Side-chain replacements in a minibinder against ribosomal protein uL10

A threonine stands out on one helix of the target, a small polar residue among leucines and methionines. The target is bacterial uL10, a protein of the large ribosomal subunit, and the binder is a 72-residue miniprotein that meets it with two helices. All structures and binding effects here are computed, and none is measured.

Target sequence: MSEYVTRVNESKKEAVARLKEMFSETQDFFFADYRGMSVDQITQLRRKLRENNAEFRVVKNRYAKIALQQLEKPDVSEYLVGPTAMALSMGDSSAVAKEIYALTKDWSLEVKGGIVDGNVFDSAQVEAFSKLPGRMELLAMLMGTMNAPVQNFVYALNAVPTKLVRTLQAVADQKAAQ

Starting binder: HEHEGESEEERLRRFVKEIKRGIVEAAIPIVIAKIVEEKRREGGVSEKELAIIAEAAQYFLSKALKELIDQV

Co-folded model of the target and the binder:
Amino acid sequence: MSEYVTRVNESKKEAVARLKEMFSETQDFFFADYRGMSVDQITQLRRKLRENNAEFRVVKNRYAKIALQQLEKPDVSEYLVGPTAMALSMGDSSAVAKEIYALTKDWSLEVKGGIVDGNVFDSAQVEAFSKLPGRMELLAMLMGTMNAPVQNFVYALNAVPTKLVRTLQAVADQKAAQ
Amino acid sequence: HEHEGESEEERLRRFVKEIKRGIVEAAIPIVIAKIVEEKRREGGVSEKELAIIAEAAQYFLSKALKELIDQV
């Protein structure tokens, strides 16, 4: 009798520990209702997510709640009601969200929300997140824009140390000679 | 030229880092405006959805700022 109870408790403990390990390696989380999806659709979804450095997992809500609580993640209990699948992103999370949201148009897949950089996102916020450029494109836009304001910033530096002023003046002199 | 203390070099590095932060922070609204205008031009996005997109963009550009500053 106690041997069977002990074995069942160890099985639940191992399942929670496995989820906790996966969740500790996860950067961002997305929660979805997958009811009505065929096995073929789920297989395709899993493949598409793996192409974006993400894992698709159908989870037991109680175990997922315990694992997330033990990792001190925000409370997402409202997303863990009913049949729940999780997309576990380890990389470019906007690309992952884009794939999931695109599939909601053609499949019985409904985004409930997510955890993005430790913040709880609702479905509208995940949708907006999916419409952003990828991480590399955002960095490129930021770097390109920084070049545009540099000259105006130089002229605003009226009280800077002499060494910095000489450096900025040398750059300006070089540009004028071009 | 030599014999200036390590604290002076640290001050200059912090000053350069603060200039870099200021330039990146000034660029964030410009990038957000570009993203919002591109999504408006594409159509099919309400002004409410554009506001949510702008908020999400602010969030991720602030995260990207941290990455750029840490790369000296």

Each mutant is built on and compared with the baseline, the best design so far. Replacements are always in the binder.

Problem: Rate A64L for predicted binding: helps, hurts, or neutral?

Solution: Helps. On the binder's second helix, Ala64 touches target Leu139, whereas leucine reaches Arg135, Leu138 and Leu142. The longer nonpolar side chain probably fills this leucine-rich patch better. A64L joins the baseline.

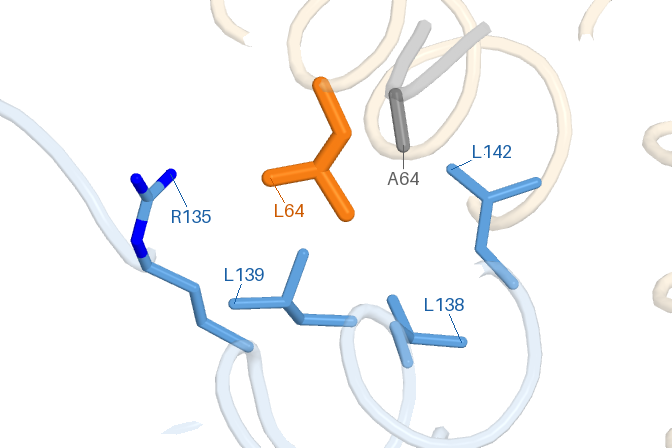
A64L, with the old side chain gray, the new one orange, and target Arg135, Leu138, Leu139 and Leu142 blue. Here and below, any dashes link polar atoms that lie close in one sampled model; some don't hold up in repeat predictions, and the text doesn't count them.

Problem: Gain, loss or no change in modelled binding from A57V+L64E?

Solution: A large loss. The mutant has no reliable placement on the target. Glutamate would put a charge where Leu64 meets the target's leucines, and valine adds bulk where second-helix Ala57 grazes target Leu132. Either could be responsible, and the baseline stays.

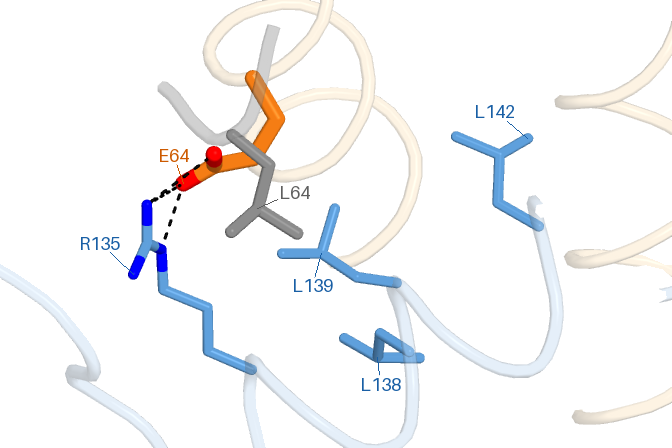
L64E beside target Arg135, Leu138, Leu139 and Leu142.

Problem: Any predicted binding penalty from V24A+V45H?

Solution: None, and no bonus either. On the first helix, alanine keeps Val24's contact with target Met146. In the binder's loop, histidine reaches target Lys131, where Val45 has no lasting partner, but brings no evident benefit. Neither replacement is kept.

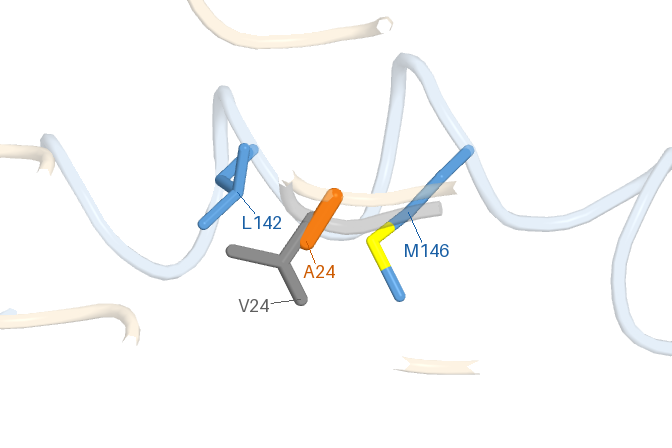
V24A near target Leu142 and Met146, with the old binder overlaid on the new pose.

Problem: With V24A alone, is the binder expected to become less sticky toward the target?

Solution: No, about equally sticky. Both side chains rest against target Met146, so valine's extra methyl groups seem dispensable. The baseline is unchanged.

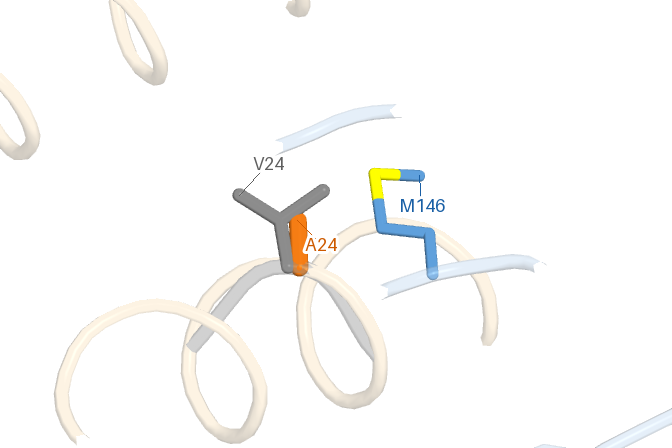
V24A near target Met146, with the old binder overlaid on the new pose.

Problem: Is the binder predicted to bind better with I53M+L61F?

Solution: No, about the same. On the second helix, position 53 trades target Ala128 for Lys131 and Leu132, while Phe61 keeps leucine's partners, target Leu138 and Leu142. Binder Val31 gains target Thr145, and binder Glu49 forms a salt bridge to Lys131, but binder Ile35 and Phe60 lose target Pro133 and Phe129, respectively. These shifts may cancel, and the pair is set aside.

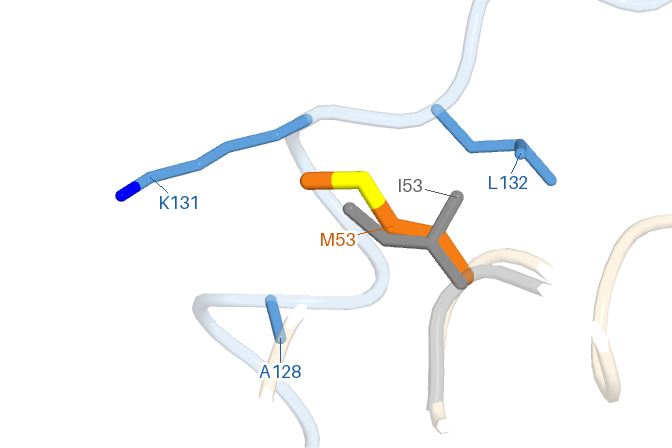
I53M near target Ala128, Lys131 and Leu132, with the old binder overlaid on the new pose.

Problem: Rate V31I for computed binding: helps, hurts, or neutral?

Solution: Hurts. Val31, on the first helix, nestles against target Met141 and Leu142, and with isoleucine the bound arrangement becomes uncertain. The space may be too tight for another carbon. Valine stays.

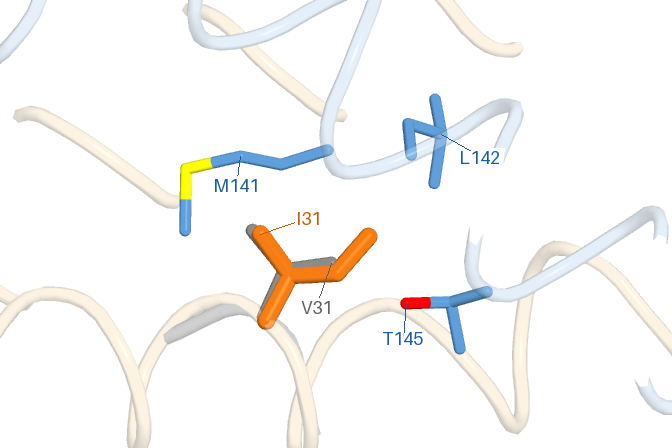
V31I overlaid on the earlier pose, near target Met141, Leu142 and Thr145.

Problem: Gain, loss or no change in predicted affinity from I23M+A57N?

Solution: A large loss. In the baseline, first-helix Ile23 lies against target Met146 and Ala57 just brushes target Leu132. The mutant yields no dependable complex. Flexible methionine may fit less snugly, or polar asparagine may sit poorly beside leucine, but the effects cannot be separated. Both are dropped.

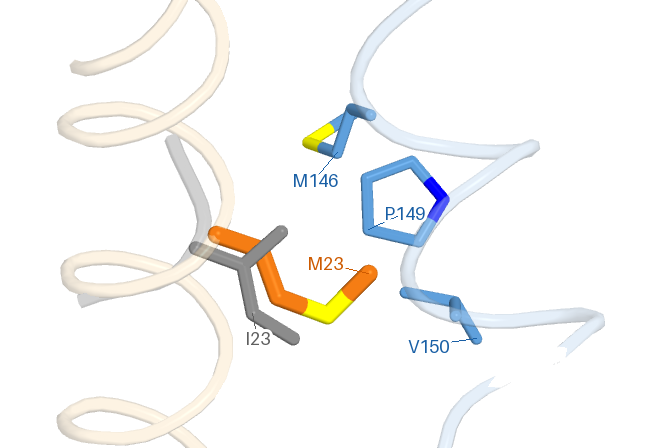
I23M overlaid on the earlier pose, near target Met146, Pro149 and Val150.

Problem: Any modelled binding penalty from Y59E?

Solution: Yes, a large one. Tyr59, on the second helix, leans on target Asp117. Glutamate removes the ring and would bring two negative charges together. Repulsion is plausible, though the mutant's placement is too uncertain to show it. Tyrosine stays.

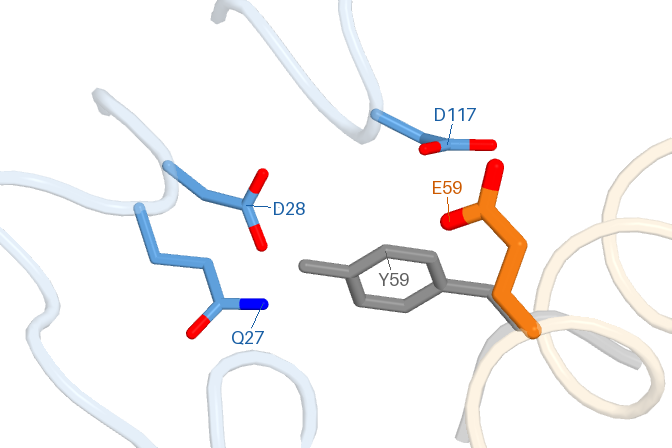
Y59E overlaid on the earlier pose, with target Gln27, Asp28 and Asp117.

Problem: With V31I+L61F, is the binder expected to become less sticky?

Solution: Yes, far less sticky. Binder Val31 contacts target Met141 and Leu142, and binder Leu61 contacts Leu138 and the same Leu142. No trustworthy fit emerges when both grow. The loss exceeds that from V31I alone, perhaps because the pair crowds their shared partner. The baseline holds.

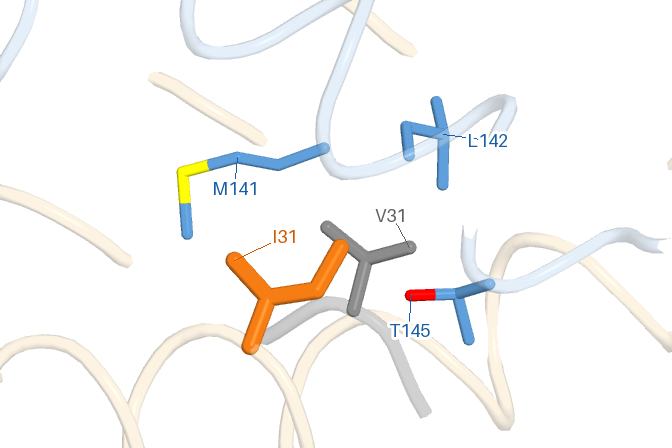
V31I beside target Met141, Leu142 and Thr145.

Problem: Is the binder predicted to bind better with I35V+L68N?

Solution: No, worse. First-helix Ile35 covers target Pro133 and Met141, while second-helix Leu68 skims target Leu139 and Leu142. Both replacements remove nonpolar surface, which may explain the result, but the new contacts are uncertain and neither can be singled out. Neither is kept.

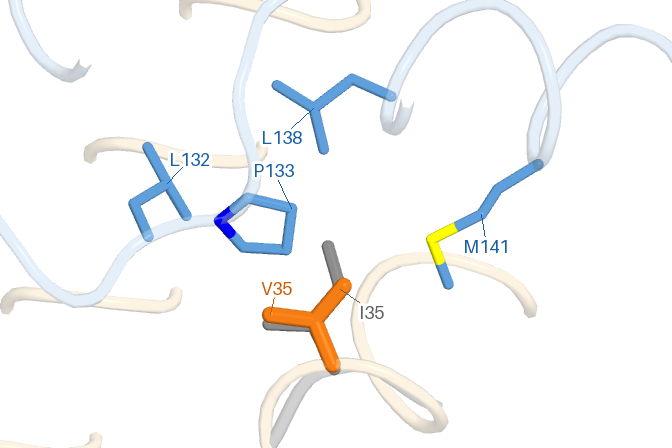
I35V overlaid on the earlier pose, near target Leu132, Pro133, Leu138 and Met141.

Problem: Rate V31I+A57L for predicted binding: helps, hurts, or neutral?

Solution: Hurts badly. Bulk is added where binder Val31 meets target Met141 and Leu142, and where binder Ala57 grazes target Leu132. The mutant cannot be placed reliably. Since V31I alone costs less, leucine at 57 probably adds harm, so a light contact need not mean spare room. The baseline stays.

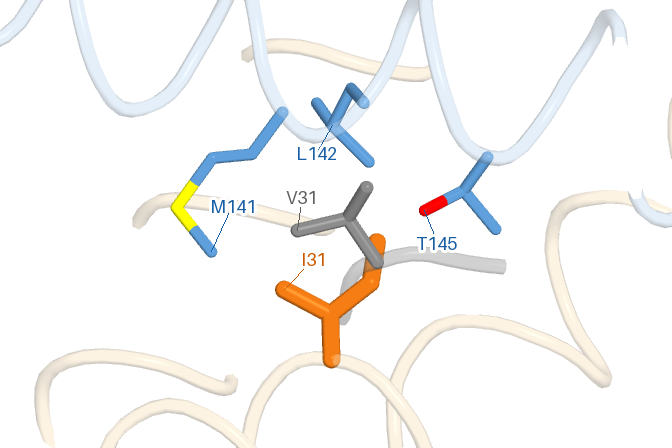
V31I with target Met141, Leu142 and Thr145.

Problem: Gain, loss or no change in computed affinity from A56L?

Solution: A large gain. Second-helix Ala56 touches only target Phe129, while leucine also reaches Phe121 and Ala128, apparently filling a hollow lined by aromatic rings. Nearby, binder Glu49 and Ile53 settle against target Lys131, with Glu49 forming a salt bridge. A56L joins A64L in the baseline.

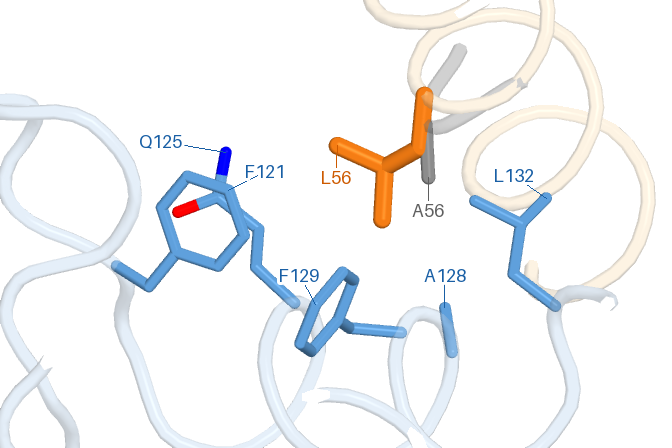
A56L among target Phe121, Gln125, Ala128, Phe129 and Leu132, with the old binder overlaid on the new pose.

Problem: Any predicted binding penalty from V24A on this baseline?

Solution: None, and no bonus either. Position 24 shifts from target Leu142 to Met146. Binder Val31 gains target Thr145, while binder Ile23 loses target Phe153. Again either small nonpolar residue seems to serve, and valine is retained.

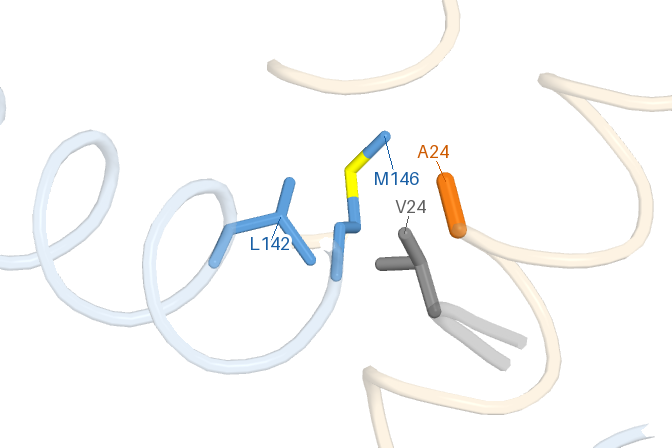
V24A beside target Leu142 and Met146.

Problem: With K20L+L65A, is the binder expected to become less sticky?

Solution: No, it becomes stickier. First-helix Lys20 lies against target Leu157 and hydrogen-bonds to Asn158, whereas leucine only brushes Met146. Second-helix Leu65 has no consistent target contact, and alanine there grazes target Leu142. Binder Ile23 also exchanges target Phe153 for Pro149. These contacts do not readily explain the gain, and the credit belongs to the pair. Both enter the baseline.

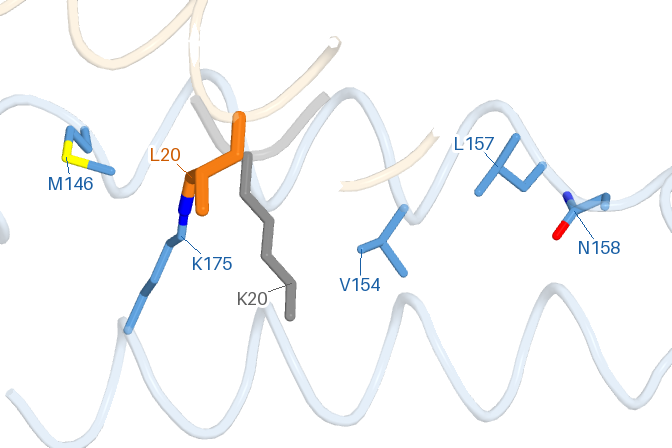
K20L with target Met146, Val154, Leu157, Asn158 and Lys175.

Problem: Is the binder predicted to bind better with L61Y?

Solution: No, worse. Leu61 rests on target Leu138. Tyrosine keeps that contact, hydrogen-bonds to the Leu138 backbone and reaches Leu142. However, binder Ile23 loses target Pro149, and binder Ile53 loses target Lys131. Those losses, or the cost of burying a hydroxyl among leucines, may outweigh the new bond. Leucine stays.

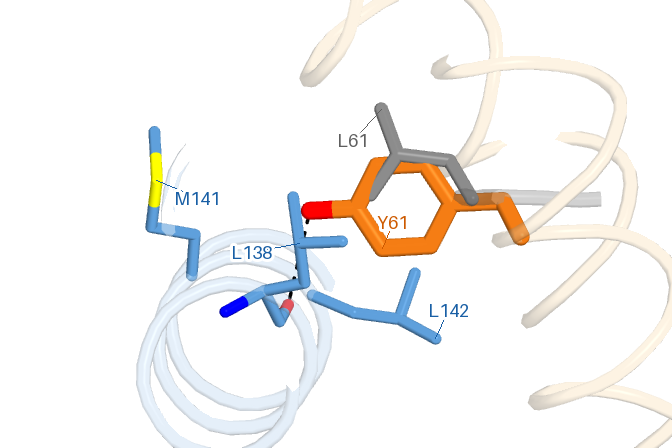
L61Y beside target Leu138, Met141 and Leu142.

The best design overall carries K20L+A56L+A64L+L65A. Its predicted binding is far better than that of the starting binder, and its interface is modelled with confidence.

Final binder: HEHEGESEEERLRRFVKEILRGIVEAAIPIVIAKIVEEKRREGGVSEKELAIIAELAQYFLSKLAKELIDQV

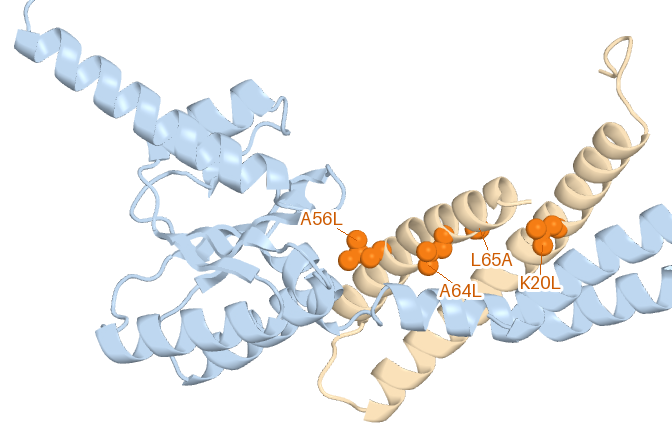
The whole final complex, with the target pale blue, the binder pale orange, and side chains that differ from the start as orange spheres.

The predictions favor a broad nonpolar face on the binder. Leucine at 56, against target Phe121, Ala128 and Phe129, gives the clearest benefit, followed by leucine at 64, against target Arg135, Leu138 and Leu139. Binder Leu20 and Ala65 are favored together. Valine suits position 31, facing target Met141, Leu142 and Thr145, and leucine suits 61, while 24 accepts valine or alanine. Binder Ile23 and Ile35 extend the nonpolar face, although neither is tested alone.

Polar contacts border this face in the final model. Binder Tyr59 hydrogen-bonds to target Asp117 and Asn119, and binder Lys34 to target Thr145. Binder Glu49, Lys63 and Glu67, none of them varied, form salt bridges with target Lys131, Asp117 and Arg135, respectively.

The predictions argue against glutamate at 59, isoleucine at 31 and tyrosine at 61. With less certainty, because the evidence comes from paired replacements, they also discourage enlarging Ala57, placing a negative charge at 64, and removing nonpolar surface from 35 and 68 together.